A phenylalanine on a β-strand lay among the nonpolar residues of the site examined here, with two short helices nearby. The target was a DUF427 domain-containing protein from Salinimicrobium, and the binder was a 124-residue nanobody.

Target sequence: MKAIWHNVILAESDKTKIVEDKHYFPPDSINSEYFLLSDTHSQSPFGKASYFDVQVGDHRKADAALFYPNPDANSSEIKNHVTFLKEIEIKE

Starting nanobody: QVQLQESGGGLVQAGDSLRLSCAASGRTSSLHIMGWFRQAPGKEREFVAGILLVLEVPHYADFVKGRFTISRDNVKNTVYLQMNSLKPEDTAVYYCAAGVRIKKVERIENYDYWGQGTQVTVSS

Modelled complex:
């Protein structure tokens, strides 16, 4: 699986986890230079989410990815896994 | 305003283990990457291991070959380098480094703060 935006690969893995029809990328599969830590947080059934902005050159999309640094016990398998939101293309 | 303090260096025999520690103090909430570099006499400072703090993702130089492990204590703002199966060629001054941007941890230019270094000497 690949996450692509503005012709760059943001993340790539054959070991993504699928939860509620979303691909969760392993933390070591992200291309960290395109990510900026956001101060946005949200609560969910999986726990408290933290967010990244994504930036490619002059293009920046706020809160375009999220992860769970401390997921609830039932969701420990997606700890620090990154899922993409909004216009970020997910393909194989 | 971040200060880094290394500890745990010393003189050991080939095959021994050491654990290096790097305690960060000051405005540590601004840190996004931390890493270990080393410099042997007459050589350039080279990347050993680094960690992307927010996702806890470690990276290692190829010469490490599974012998070293970088880890973090989130509560104490401390990063460790566990060094196993030490060889005489691991003899160097080991430096802790930290950076304030999410960037590739293996690039020396991405680090904004440096410790004074700790000597590791491995005799045959």
């Amino acid at each position: 699986m690949k996450a692509i935006w503005h012709n760059v690969i943001l993340a790539e893995s054959d070991k993504t986890k699928i939860v509620e029809d979303k691909h969760y990328f392993p933390p070591d599969s992200i291309n960290s230079e395109y990510f900026l830590l956001s101060d946005t947080h949200s609560q969910s059934p999986f726990g408290k989410a933290s967010y990244f902005d994504v930036q490619v050159g002059d293009h920046r999309k706020a809160d375009a990815a999220l992860f769970y640094p401390n997921p609830d016990a039932n969701s420990s398998e997606i700890k620090n896994h990154v899922t993409f939101l909004k216009e970020i293309e997910i393909k194989e | 305003q971040v200060q880094l303090q290394e500890s745990g260096g010393g003189l050991v025999q080939a095959g021994d283990s050491l654990r290096l520690s790097c305690a960060a103090s000051g405005r540590t909430s601004s840190l996004h990457i931390m890493g270990w570099f080393r410099q042997a006499p007459g050589k350039e400072r080279e990347f050993v291991a680094g960690i992307l703090l927010v996702l806890e993702v470690p990276h290692y130089a190829d010469f490490v070959k599974g012998r070293f492990t970088i880890s973090r204590d989130n509560v104490k703002n401390t990063v460790y380098l566990q060094m196993n199966s030490l060889k005489p060629e691991d003899t160097a001054v080991y430096y802790c480094a930290a950076g304030v941007r999410i960037k590739k941890v293996e690039r020396i230019e991405n680090y904004d703060y440096w410790g004074q270094g700790t000597q590791v000497t491995v005799s045959s």

Residues were numbered sequentially along each chain, without an antibody scheme. All structures and outcomes were computed rather than measured, with each effect judged by comparing predicted interfaces.

At the start, the binder's CDR2 loop placed Val54 and Leu55 against that phenylalanine, target Phe52, and Val57 against target Pro27 and Asp28. His32 of CDR1 rested on target Leu37, while CDR3 contributed Ile102 and Lys104.

## Design 1

With Leu55Ser, Val57Gln and Lys104Tyr, the binder was expected to bind far less tightly. Leu55 had lain against target Ile30, Phe52, Phe67 and Asn80, and Lys104 had formed a salt bridge with target Glu33. No reliable pose emerged, perhaps because nonpolar surface and a charge pair were removed together. The starting sequence remained the working design.

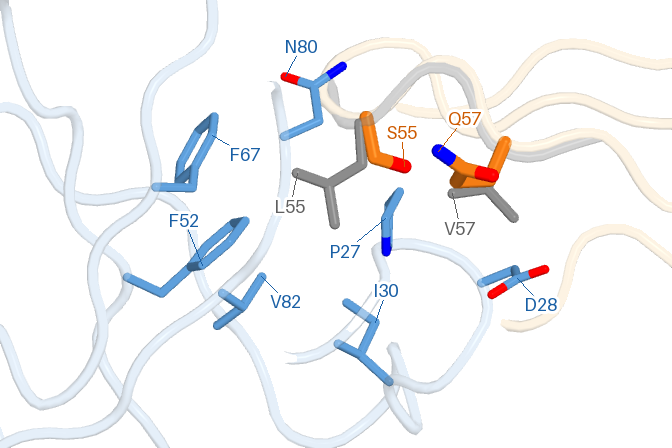
Leu55Ser and Val57Gln overlaid on the earlier pose near target Pro27, Phe52 and Phe67, with old side chains gray, new ones orange and target residues blue. Throughout, dashed lines are the polar contacts of just the one model drawn; the text follows the consensus of the predictions, so the two can differ.

## Design 2

Under Ile102Leu, the predicted affinity moved upward. In CDR3, isoleucine had contacted target Ser32, Leu37 and Phe52, whereas leucine met target Phe35 and Phe52. Binder Leu55 also reached target Val82. Moving the side-chain branch outward may have improved the fit against the aromatic rings. This became the working design.

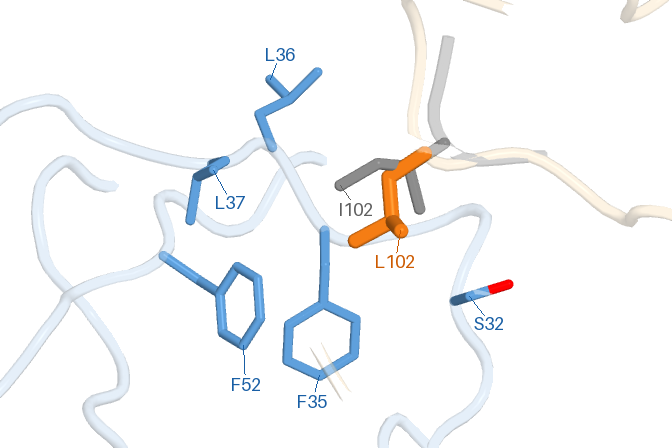
Ile102Leu with target Ser32, Phe35, Leu37 and Phe52.

## Design 3

For His32Ile, Leu102Gln and Lys104Thr, the computed binding verdict was strongly unfavorable, and the working design stood. The binder could not be placed with confidence. A polar amide probably suited target Phe35 and Phe52 less than leucine had, and threonine could not keep the salt bridge to target Glu33, but these effects were not separated.

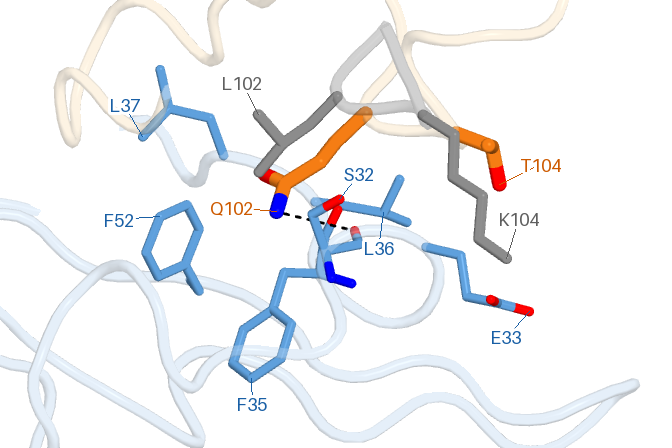
Leu102Gln and Lys104Thr with target Glu33, Phe35 and Phe52.

## Design 4

Against the target, Leu52Asn, Val100Thr and Ile108Leu made for a better predicted binder, and all three were carried forward. In CDR2, Leu52 had rested on target Ser32, which asparagine only grazed. CDR3 positions 100 and 108 had no stable target contact before or after. The contacts did not explain the gain, and no single mutation could be credited.

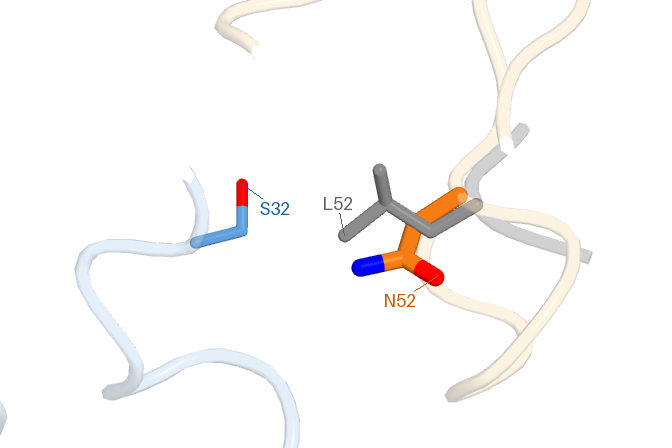
Leu52Asn beside target Ser32.

## Design 5

When Arg101Tyr, Leu102Ser and Lys104Arg were introduced, binding was predicted to weaken greatly, and none was kept. The altered CDR3 gave no dependable pose. Arginine preserved the charge that had paired with target Glu33, but small, polar serine was unlikely to replace leucine against target Ser32, Phe35 and Phe52.

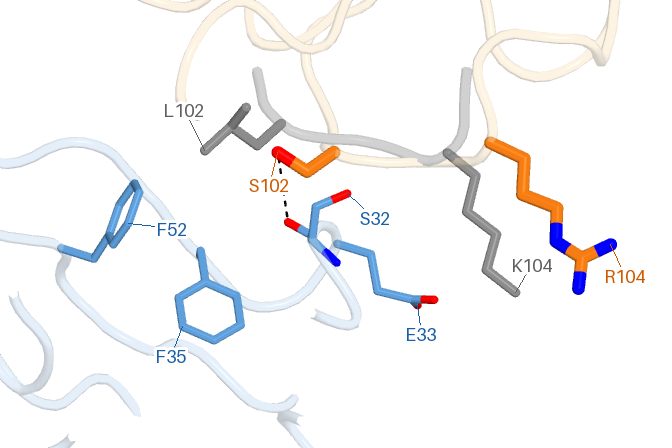
Leu102Ser and Lys104Arg with target Ser32, Glu33, Phe35 and Phe52.

## Design 6

With Val54Arg, Leu102Glu and Lys103Arg, much looser binding was expected, so the working design was unchanged. Val54 had covered target Leu37, Phe52 and Phe67, and Leu102 had shared target Phe52. The new pose was uncertain, plausibly because charged side chains are costly to bury against such a nonpolar surface.

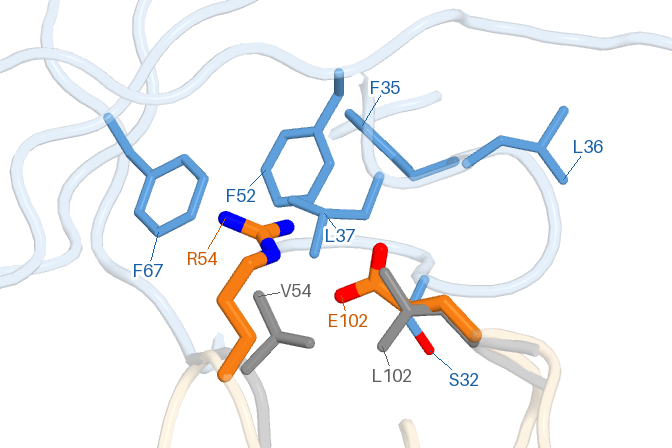
Val54Arg and Leu102Glu overlaid on the earlier pose near target Phe35, Leu37, Phe52 and Phe67.

## Design 7

Under Leu55Val, Val57Tyr and Arg101Val, the modelled affinity fell steeply, and the set was dropped. No trustworthy placement was found. Valine shortened the side chain that had reached target Phe67 and Val82, while tyrosine added bulk where Val57 had met target Pro27 and Asp28. Either might have disturbed CDR2; Arg101 had only brushed target Leu36.

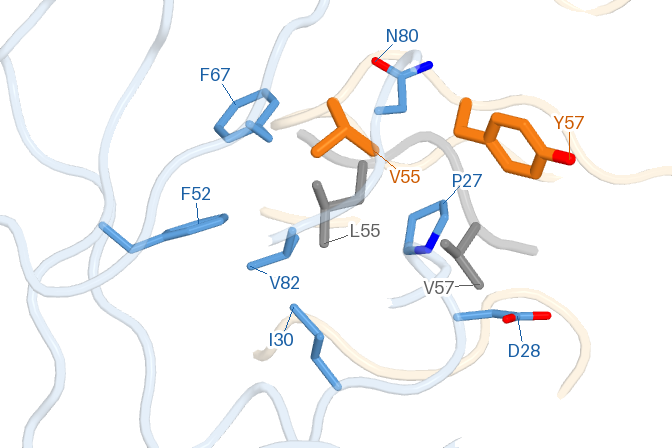
Leu55Val and Val57Tyr with target Pro27, Asp28, Phe52 and Phe67.

## Design 8

For Leu55Val alone, the predicted verdict on binding was strongly unfavorable, and leucine stayed. Leu55 had filled a pocket of target Ile30, Phe52, Phe67, Asn80 and Val82, with a backbone hydrogen bond to that asparagine. Valine left the pose unresolved. Hydrophobicity was apparently insufficient in a shorter side chain that branched next to the backbone.

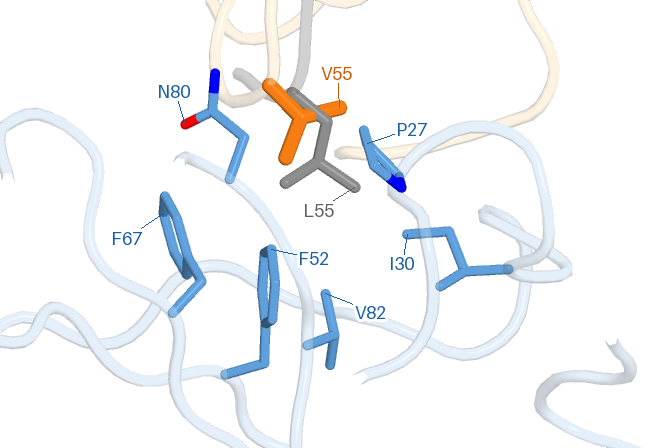
Leu55Val with target Ile30, Phe52, Phe67, Asn80 and Val82.

## Design 9

Val54Ile, Leu55Pro and Lys103Leu made for a far worse predicted binder and were discarded. Both CDR2 residues that had lain on target Phe52 and Phe67 were altered, and no reliable complex resulted. Proline lacks leucine's reach and constrains the backbone, so it may have compromised both the packing and the hydrogen bond to target Asn80.

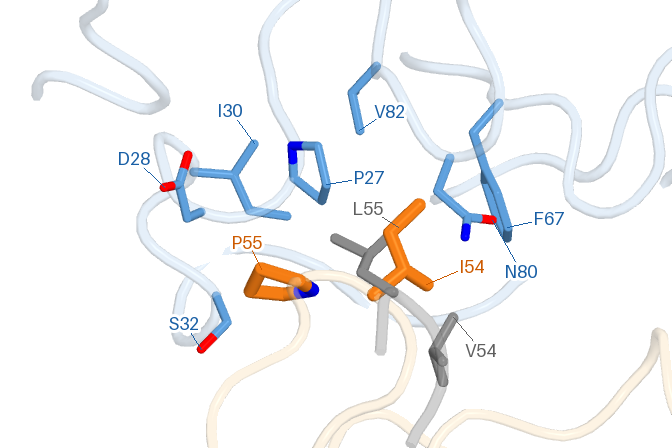
Leu55Pro and Val54Ile with target Ile30, Phe67, Asn80 and Val82.

## Design 10

When Val54Pro, Arg101His and Leu102Phe were introduced, computed binding weakened sharply, and the working design stood. Pro54 kept target Leu37 and Phe52 but lost target Phe67, and His101 gave up a marginal contact with target Leu36. Phe102 retained leucine's partners and added target Ile30. Wider contact in CDR3 thus accompanied a poorer result, possibly because CDR2 fitted less well.

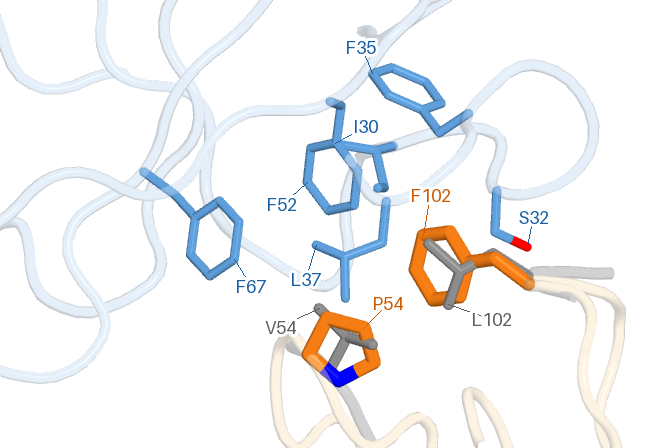
Leu102Phe and Val54Pro with target Ile30, Phe35, Leu37, Phe52 and Phe67.

## Design 11

With Asn52Arg, Glu56Asp and Leu102Ala, the binder was expected to hold far less tightly, and none was retained. Asn52 had only skimmed target Ser32, as Glu56 had target Lys79 and Asn80. Alanine removed most of the side chain facing target Phe35 and Phe52, one possible reason why the pose became uncertain.

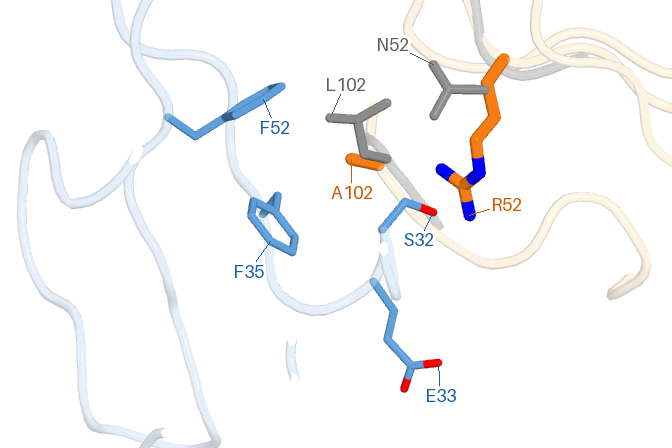
Leu102Ala and Asn52Arg overlaid on the earlier pose near target Ser32, Phe35 and Phe52.

## Design 12

Under Ile33Met, Lys103Gly and Val105Pro, the predicted affinity rose, and all three entered the working design. Lys103 had scarcely met target Ser32, whereas Gly103 formed a backbone hydrogen bond to it. Binder Lys104 gained packing against target Glu33, and Leu102 lost target Phe35. Met33 and Pro105, like their predecessors, made no stable target contact. Glycine's flexibility may have let CDR3 approach the helix, although its effect was not isolated.

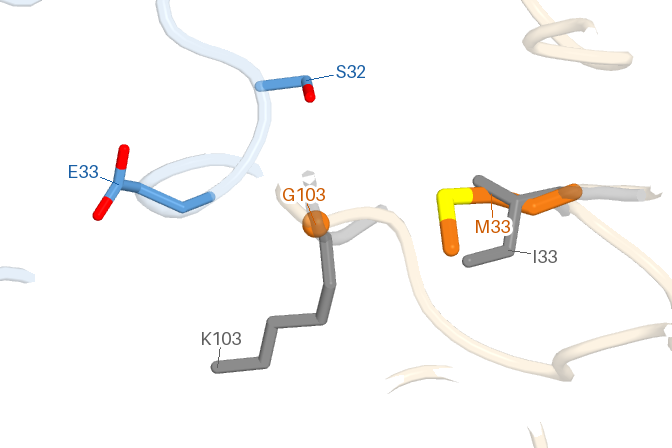
Lys103Gly and Ile33Met with target Ser32 and Glu33.

## Design 13

For Leu55Ile, Glu56Met and Leu102Ala, the modelled verdict on binding was strongly unfavorable, and the set was dropped. No pose was well defined. Leu102 had by now rested only on target Ser32, while Leu55 still filled its pocket. Shortening one and reshaping the other may have loosened both loops.

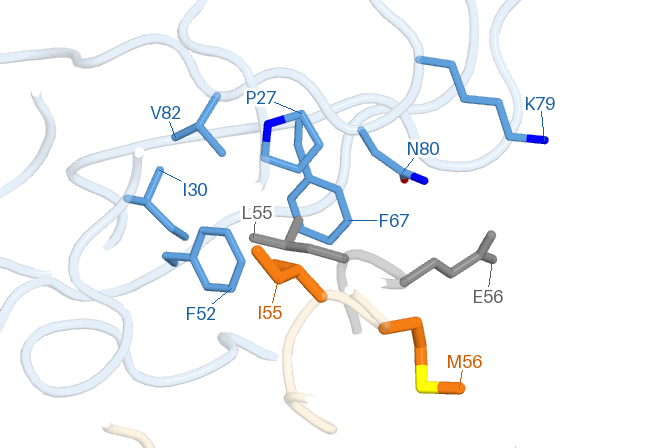
Leu55Ile and Glu56Met with target Phe52, Phe67, Lys79 and Asn80.

## Design 14

Arg101Trp, Gly103Lys and Lys104Arg made for a much poorer predicted binder and were not kept. Trp101 gained target Leu36, Arg104 formed a salt bridge with target Glu33 where lysine had packed, and Leu102 regained target Phe52. However, Lys103 lost the backbone hydrogen bond to target Ser32. That bond, or the loop shape permitting it, may have mattered more than the additions.

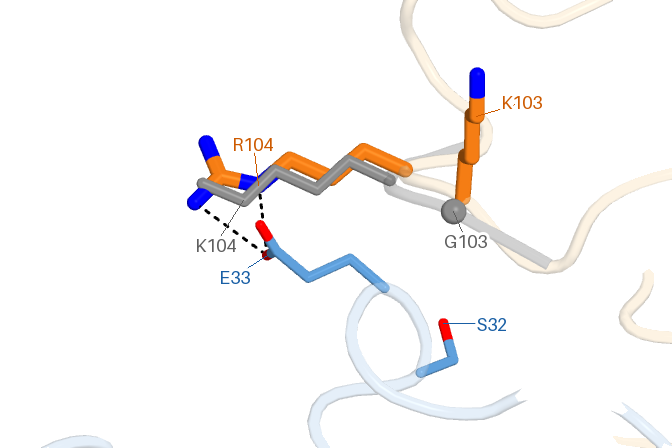
Lys104Arg and Gly103Lys with target Ser32 and Glu33.

## Design 15

When His32Tyr, Leu55Met and Val57Ile were introduced, binding was predicted to deteriorate greatly, leaving the working design in place. The binder had no convincing placement. Larger side chains may have crowded target Leu37 and Pro27, or flexible methionine may have filled the leucine pocket poorly; the causes could not be distinguished.

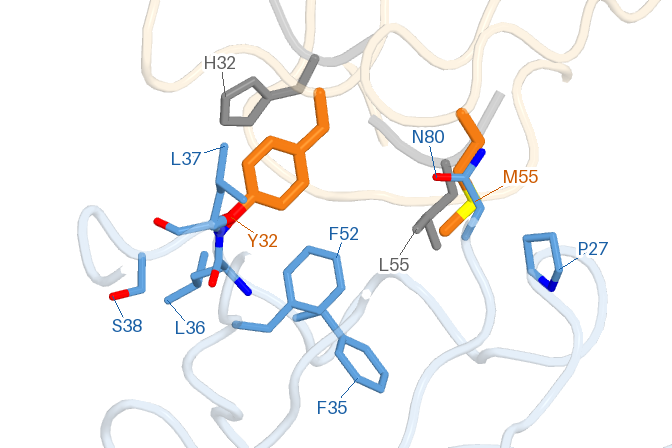
Leu55Met and His32Tyr with target Pro27, Leu37, Phe52 and Asn80.

## Design 16

With Asn52Asp, the binder was expected to bind far less tightly, so asparagine stayed. Its faint contact with target Ser32 disappeared, while binder Leu102 regained target Phe52. Aspartate has a similar shape but adds a negative charge and lacks the amide's hydrogen-bond donor. Either difference might have mattered, since the contacts did not explain so large a loss.

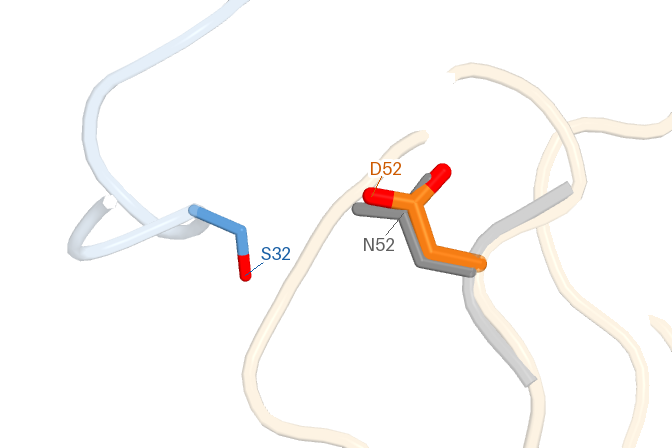
Asn52Asp beside target Ser32.

## Design 17

Under Leu55Ile alone, the computed affinity dropped sharply, and leucine was retained. Isoleucine kept target Ile30, Phe52, Phe67 and Asn80, including the backbone hydrogen bond, but exchanged target Val82 for Pro27. As with valine, branching next to the backbone seemed to suit this pocket poorly, even at leucine's size.

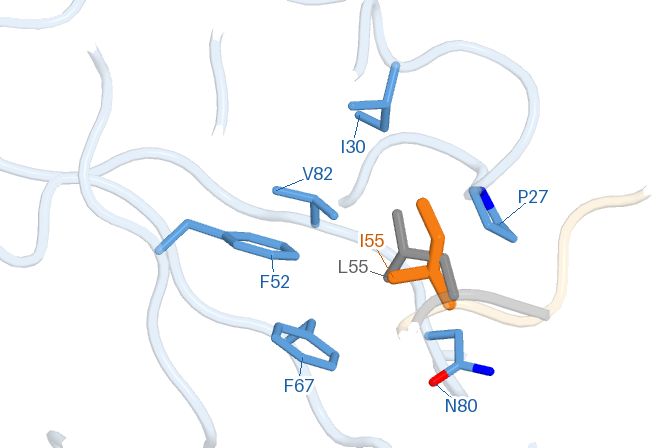
Leu55Ile with target Pro27, Ile30, Phe52, Phe67, Asn80 and Val82.

## Design 18

For Asn52Ser, the predicted binding verdict was strongly unfavorable, and the mutation was dropped. Serine lost the light contact with target Ser32; binder Leu102 gained target Phe52, and Leu55 lost target Val82. Because neutral serine also fared badly, charge alone could not explain this position. Asparagine may instead have supported the shape of CDR2.

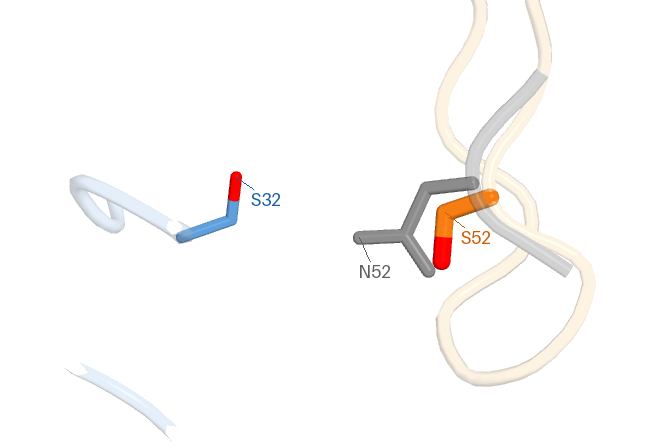
Asn52Ser beside target Ser32.

## Final design

The best design overall was Design 12, which carried Ile33Met, Leu52Asn, Val100Thr, Ile102Leu, Lys103Gly, Val105Pro and Ile108Leu. It was predicted to bind far better than the start, with a confidently modelled interface.

Final nanobody: QVQLQESGGGLVQAGDSLRLSCAASGRTSSLHMMGWFRQAPGKEREFVAGINLVLEVPHYADFVKGRFTISRDNVKNTVYLQMNSLKPEDTAVYYCAAGTRLGKPERLENYDYWGQGTQVTVSS

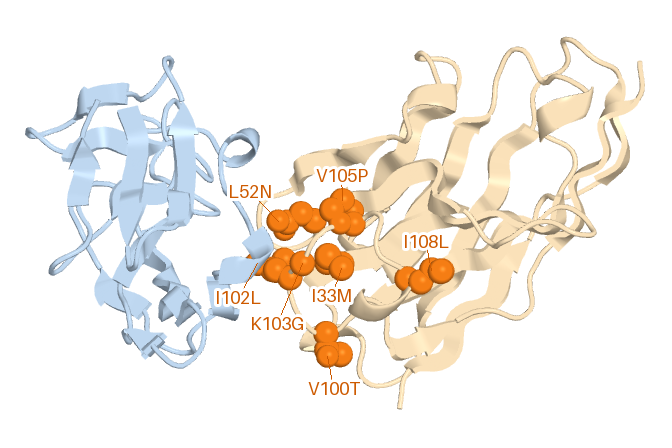
The final complex, with the target pale blue, the binder pale orange and side chains that differ from the start as orange spheres.

The predictions favored a nonpolar CDR2 core: Val54 on target Leu37, Phe52 and Phe67, and Leu55 reaching target Val82 while making a backbone hydrogen bond to target Asn80. Binder His32 and Val57 flanked this core, although neither was varied alone. Binder position 52 favored asparagine over aspartate or serine despite its slight contact.

In CDR3, leucine was preferred to isoleucine at 102, and the best combination placed the Gly103 backbone on target Ser32 and Lys104 against target Glu33. The clearest substitutions to avoid were β-branched residues at 55. Small, polar, charged or aromatic residues at 102, arginine at 54, and proline at 54 or 55 also fared poorly, though only alongside other mutations. Overall, the predictions favored closely fitting aliphatic side chains and backbone hydrogen bonds over simply adding contacts.